Interviewer: The starting design is a nanobody against a bacterial RelE/ParE family toxin from a type II toxin-antitoxin system.

Target: MPQIKIIFYQEQNGKVPLLEWLDRLPNKVQTKCFVKLERLSQLGHELRRPEADLLRDNIYELRIGFQVINYRILYFFYKNQAIIVSHGLTKEKRVPPLEIDKAITNKNKFEQNPELHTYYQELS

Starting binder: QLQLVESGGGLVQAGGSMRLSCAASGSSDDYFVGWHRQAPGKQRELVAAILDDDGYEDDSVKGRFTISRDNTKNTVYLQMNSLKVEDTAVYYCARFRKYNFSGKYWGQGTQVTVSS

Backbone model:
Amino acid sequence: MPQIKIIFYQEQNGKVPLLEWLDRLPNKVQTKCFVKLERLSQLGHELRRPEADLLRDNIYELRIGFQVINYRILYFFYKNQAIIVSHGLTKEKRVPPLEIDKAITNKNKFEQNPELHTYYQELS
Amino acid sequence: QLQLVESGGGLVQAGGSMRLSCAASGSSDDYFVGWHRQAPGKQRELVAAILDDDGYEDDSVKGRFTISRDNTKNTVYLQMNSLKVEDTAVYYCARFRKYNFSGKYWGQGTQVTVSS
Repeated sequence: MPQIKIIFYQEQNGKVPLLEWLDRLPNKVQTKCFVKLERLSQLGHELRRPEADLLRDNIYELRIGFQVINYRILYFFYKNQAIIVSHGLTKEKRVPPLEIDKAITNKNKFEQNPELHTYYQELS
Repeated sequence: QLQLVESGGGLVQAGGSMRLSCAASGSSDDYFVGWHRQAPGKQRELVAAILDDDGYEDDSVKGRFTISRDNTKNTVYLQMNSLKVEDTAVYYCARFRKYNFSGKYWGQGTQVTVSS
């Protein structure tokens, strides 16, 4: 079965929130995030609790625990063809509503102009 | 030009051990190296990945498989212990840019067969 494409949301100014967040994390956490994103790509909508969950307005959370720290990556689906990753955060009690609102805003912007908000990586 | 050379597969009895190797030309702190496997009739699945010297094994193989890197040889290893029949698969090495899922480079794969 083909994997679902993972696209990182890019702000109009070129900033990529997920990558800036990941670069501040220890390499071991970055590696675990990558493993979980690859698993999300394989499973898509089939990835469920305890690894992922629906939050609000079709915004999902991917759960990455490392030691005592709970990390979250917020994402949404686009036309059943791609998974768009909005941004990452460290969770203390629950995902703050403002973080969900941020992901919803990014989703709306992406849906209005996907090419403007798609992070393209240099090909090797 | 990026090149991946896999080795180490073969036939092994259940409970045994095997080490796979993935030699990669060129080196970069921005590259992940991952081991994937595909059993007959199944989806290809990631079993471990490493960035620099920091590896992570998927929960399905944690405690049995260990990914590591030899910086002097630019080689990534997958040590597989306590092998089970369900570990039978073609194992693929892949290299790709950090957080870029569209630019993967795959090896040709090496067969691992675990007999009961």

How does it sit?

Designer: Mostly along the target helix running from Asn27 to Gln42. The binder's CDR2 covers its beginning, while binder residues Phe32, Ala49, Phe96 and Phe101 surround target Phe34. Binder Asp59, Lys98 and Lys104 form salt bridges with target Lys36, Asp23 and Glu38, respectively. Numbering is sequential, without an antibody scheme. All structures and outcomes here are computed predictions, untested by experiment.

Interviewer: Binder Asp54 touches target Asn27 and Lys28 and has a backbone hydrogen bond to Thr31. How does D54E rank against the start?

Designer: About level in predicted binding, so Asp stays. Glutamate keeps both contacts but drops the hydrogen bond. Preserving the charge may be enough here.

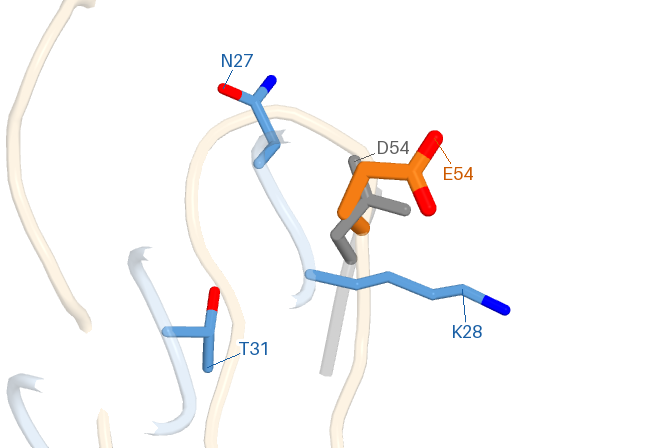
D54E, with the old side chain gray, the new one orange, and target Asn27, Lys28 and Thr31 blue. Dashes in these pictures mark polar contacts in a single prediction; the discussion ignores those that don't recur across predictions.

Interviewer: Binder Tyr56 rests against target Thr31, Lys32 and Val35. True or false: Y56M costs some binding.

Designer: False; it gains predicted binding and becomes the current lead. Methionine keeps target Thr31 and Lys32 and trades Val35 for Lys28, while binder Asn100 gains a hydrogen bond to target Glu122's backbone. A flexible, nonpolar chain may fit better along the lysines' hydrocarbon stems.

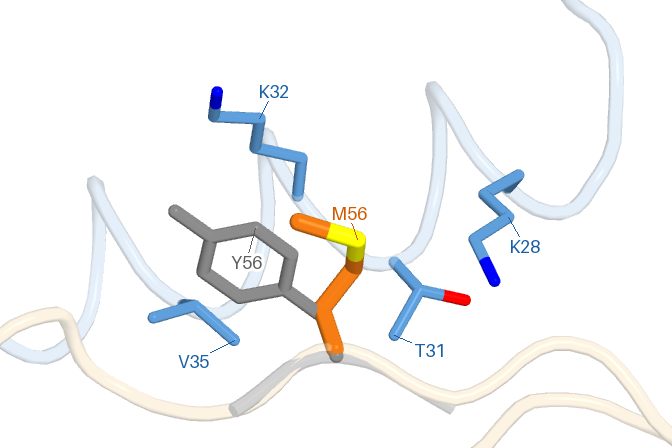
Y56M beside target Lys28, Thr31, Lys32 and Val35.

Interviewer: Binder Asn100 also hydrogen-bonds to target Gln121. Does N100D, with D54E and M56Y along the helix, make a weaker binder?

Designer: Yes, far weaker in the prediction. Asp100 still touches target Gln121 but loses both hydrogen bonds. Glu54 loses its bond to target Thr31, Tyr56 touches only Lys32 and Val35, and binder Asp59's salt bridge disappears. Giving up methionine probably contributes, but the blame cannot be divided.

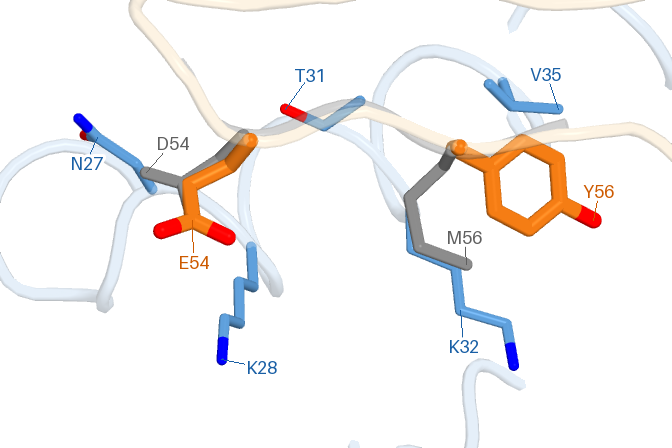
M56Y and D54E beside target Asn27, Lys28, Thr31, Lys32 and Val35.

Interviewer: Binder Gly55 makes a backbone hydrogen bond to target Lys28. In which direction does G55P push binding?

Designer: Sharply downward, as modelled. That bond survives, but the binder loses hydrogen bonds to target Thr31 and Met1 and the salt bridge to Lys36. Proline's rigid ring may distort the loop.

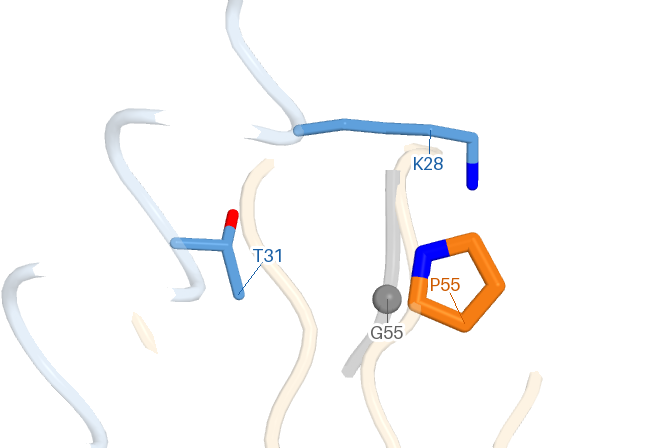
G55P beside target Lys28 and Thr31.

Interviewer: Binder Asp53 has no steady contact, and Lys104 pairs with target Glu38. Does combining D53E, G55P and K104L improve or spoil binding?

Designer: It is predicted to spoil it badly. Glu53 finds no partner, Pro55 keeps its backbone bond, and uncharged Leu104 only grazes target Glu38. Proline was already very costly alone, so the lost salt bridge's price is unknown.

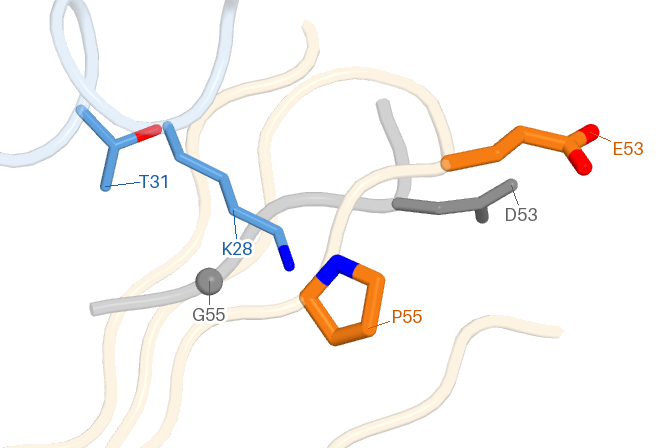
G55P and D53E beside target Lys28 and Thr31.

Interviewer: With Met56 in place, binder Asp54 still meets target Asn27, Lys28 and Thr31. Where does D54E alone rank?

Designer: About level with the current lead in computed binding, so it is not kept. Glutamate retains those contacts and adds a salt bridge to target Lys28, perhaps offset by the cost of ordering a longer side chain.

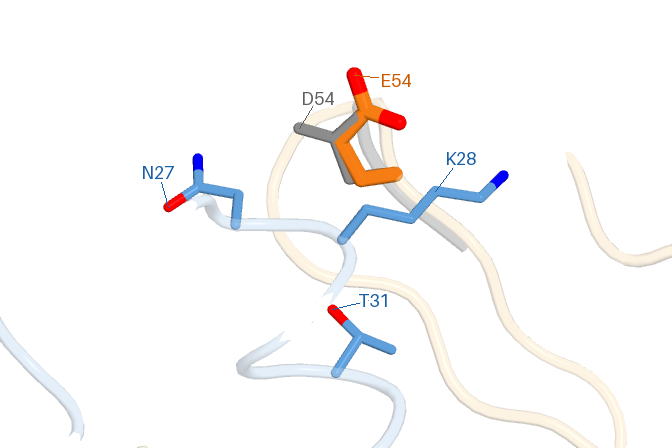
D54E beside target Asn27, Lys28 and Thr31.

Interviewer: Binder Phe32 lies against target Gln30, Thr31 and Phe34. True or false: F32I sacrifices binding.

Designer: False; predicted binding is retained, though the current lead stays. Isoleucine touches only target Phe34, suggesting that this hydrophobic contact can suffice with a suitably shaped side chain.

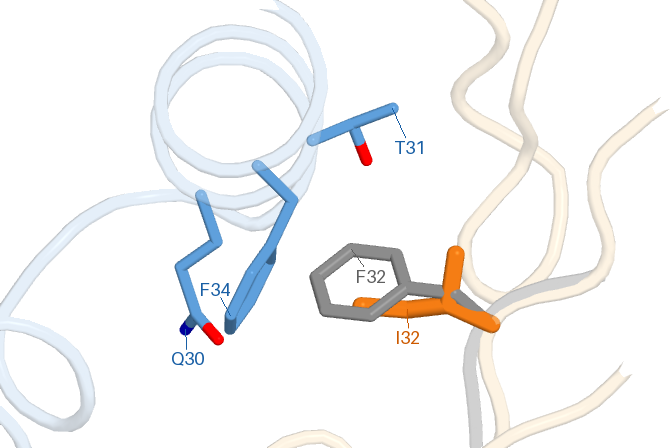
F32I beside target Gln30, Thr31 and Phe34.

Interviewer: F32L, D54E and M56Y together alter contacts from target Asn27 to Phe34. Is this variant weaker?

Designer: Yes, it is expected to be much weaker. Leu32 touches only target Phe34, Glu54 pairs with target Lys28, and Tyr56 meets target Lys32 and Val35. Binder Asp59's salt bridge goes again. Since D54E alone is neutral here, the other two substitutions are likelier causes.

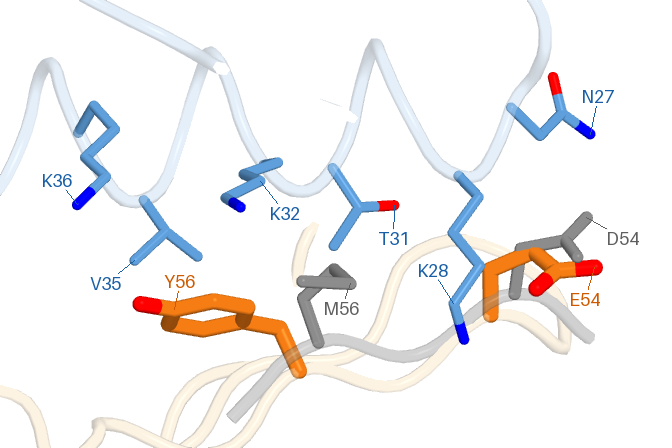
M56Y and D54E beside target Asn27, Lys28, Thr31, Lys32, Val35 and Lys36.

Interviewer: Back to binder Gly55 and its backbone bond to target Lys28. Which way does G55A move binding?

Designer: Downward, in the prediction. Alanine barely reaches target Lys28, and both that bond and the Lys36 salt bridge vanish, despite new contacts with target Val35 and Leu123. Together with proline, this suggests the loop needs glycine's backbone freedom.

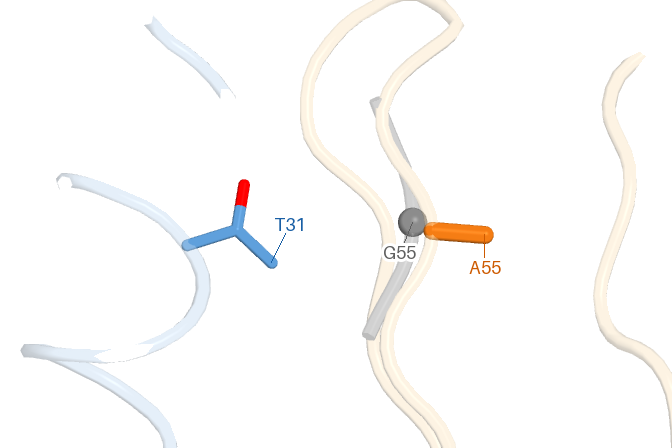
G55A beside target Thr31.

Interviewer: In the current lead, binder Asp52 only brushes target Asn27. Does D52S help or hurt?

Designer: Seemingly neither, as computed, so Asp stays. Serine makes the same faint contact, so this position probably contributes little. Binder Tyr99 loses a backbone hydrogen bond to target Tyr119 without evident cost.

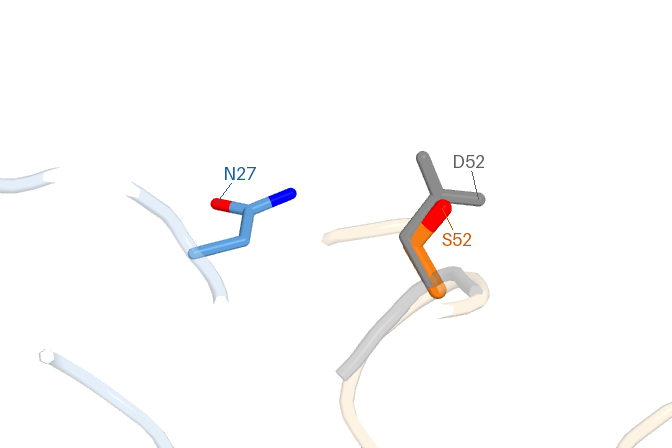
D52S beside target Asn27.

Interviewer: Binder Lys98 has a salt bridge to target Asp23 and a hydrogen bond to Gln30. How does K98Y rank?

Designer: Below the current lead in predicted binding. Tyrosine hydrogen-bonds to target Asp23 but loses the Gln30 bond and the charge pairing. The site seems to prefer a positive group that serves both partners.

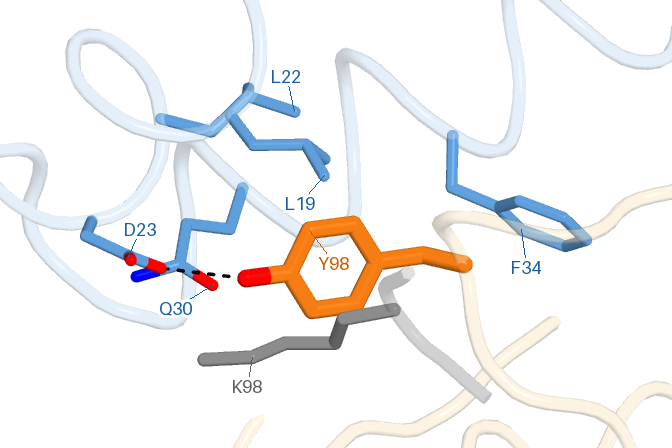
K98Y beside target Leu19, Leu22, Asp23, Gln30 and Phe34.

Interviewer: True or false: D54I, replacing the aspartate beside target Asn27, Lys28 and Thr31, costs binding.

Designer: True, modelled binding is lost. Isoleucine still touches the first two, but the backbone bonds from binder positions 54 and 55 both go. A branched, nonpolar residue probably suits this polar spot poorly.

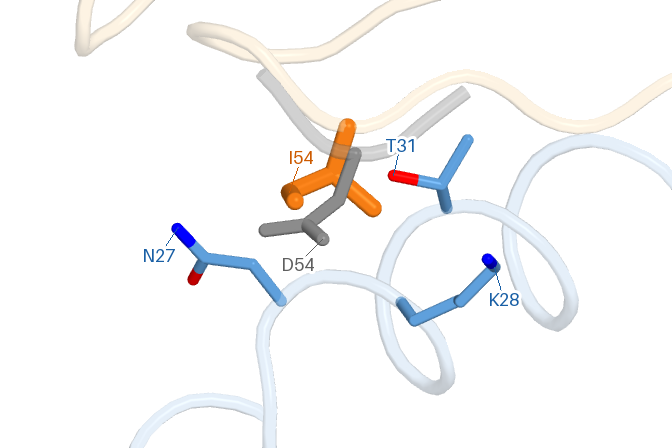
D54I beside target Asn27, Lys28 and Thr31.

Interviewer: Binder Phe96 leans on target Phe34. Does F96T weaken the binder?

Designer: It is predicted to be stronger, in fact, and becomes the current lead. Threonine keeps that contact, while binder Tyr99 gains target Phe8 and Leu22 and gives up its backbone bond to Tyr119. Removing bulk may let CDR3 settle against that hydrophobic patch.

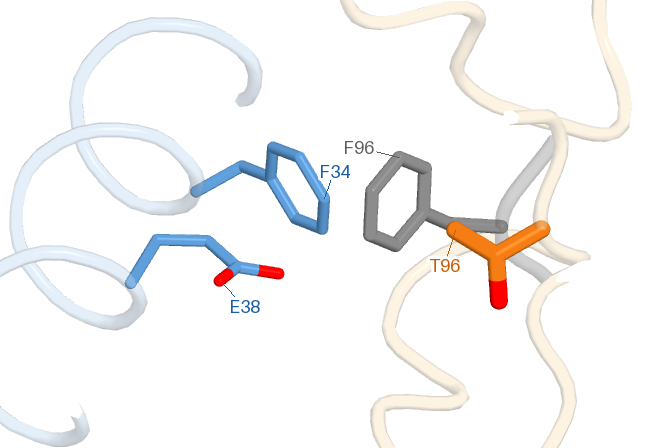
F96T beside target Phe34 and Glu38.

Interviewer: With Thr96 carried forward, binder Asp54 has the same three target partners. Where does D54E push binding now?

Designer: Downward, as modelled. Glutamate keeps the local contacts, which therefore don't explain the drop, though binder Tyr99 loses target Phe8. Tolerance for the longer acid apparently depends on the rest of the binder.

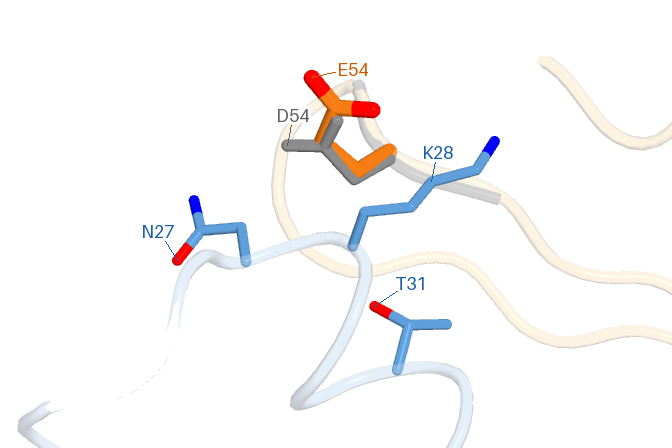
D54E beside target Asn27, Lys28 and Thr31.

Interviewer: Binder Arg97 hydrogen-bonds to target Ser124's backbone, Tyr99 touches target Phe8, Leu19 and Leu22, and binder Gly103 has no steady contact. Do R97L, Y99V and G103L together improve or spoil binding?

Designer: They improve predicted binding, making this variant the current lead. Neither leucine touches the target steadily, Val99 keeps only target Leu19, and binder Phe101 loses target Glu38. The contacts don't explain the gain. Loop shape might, but no single substitution can take credit.

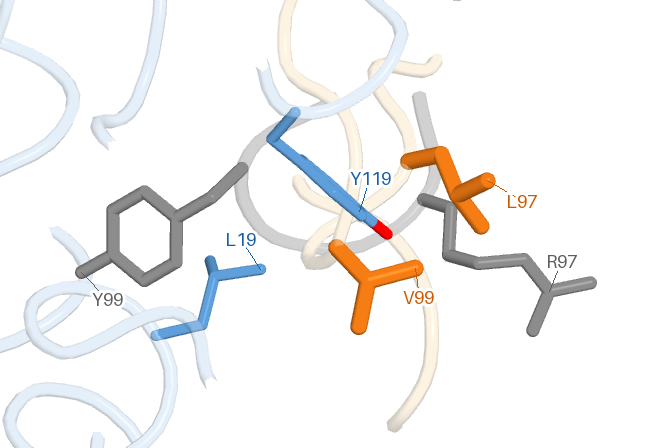
Y99V and R97L beside target Leu19 and Tyr119, with the old binder laid onto the new pose.

Interviewer: Binder Phe32 still spans target Gln30, Thr31 and Phe34. How does F32L alone rank?

Designer: Far below the current lead in predicted binding. Leucine keeps target Thr31 and Phe34, but binder Leu46 and Ala49 both leave Phe34, and new contacts elsewhere don't compensate. Isoleucine is tolerated in an earlier lead, so side-chain shape or the altered CDR3 may matter more than the ring itself.

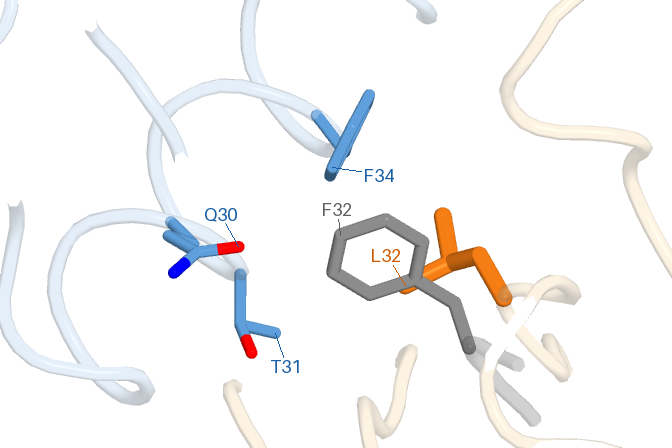
F32L beside target Gln30, Thr31 and Phe34.

Interviewer: Which design is best overall?

Designer: The one carrying Y56M, F96T, R97L, Y99V and G103L. Its predicted binding is far better than the start's, and its interface is modelled with confidence.

Final binder: QLQLVESGGGLVQAGGSMRLSCAASGSSDDYFVGWHRQAPGKQRELVAAILDDDGMEDDSVKGRFTISRDNTKNTVYLQMNSLKVEDTAVYYCARTLKVNFSLKYWGQGTQVTVSS

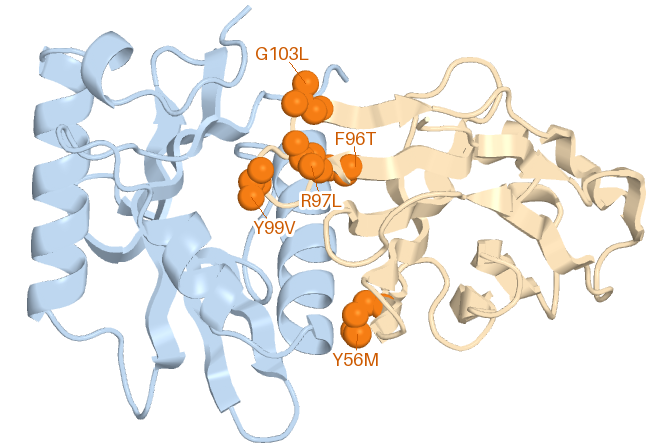
The final complex, with the target pale blue, the binder pale orange, and side chains that differ from the start as orange spheres.

Interviewer: What does this target want from a binder?

Designer: The predictions favor a largely hydrophobic cradle for target Phe34, built from binder Phe32, Leu46, Ala49 and Phe101, with the smaller threonine at 96. In CDR2, they favor a short acid at 54, glycine at 55 and flexible methionine at 56. In CDR3, they favor Leu97, Val99 and Leu103 as a set, and positive Lys98 facing target Asp23. The best design also keeps the salt bridges from binder Asp59 and Lys104 to target Lys36 and Glu38, though neither is tested alone.

On the binder, the predictions argue against proline or alanine at 55, isoleucine at 54, tyrosine at 98 and leucine at 32. Glutamate at 54 is neutral at best, even when it adds a salt bridge.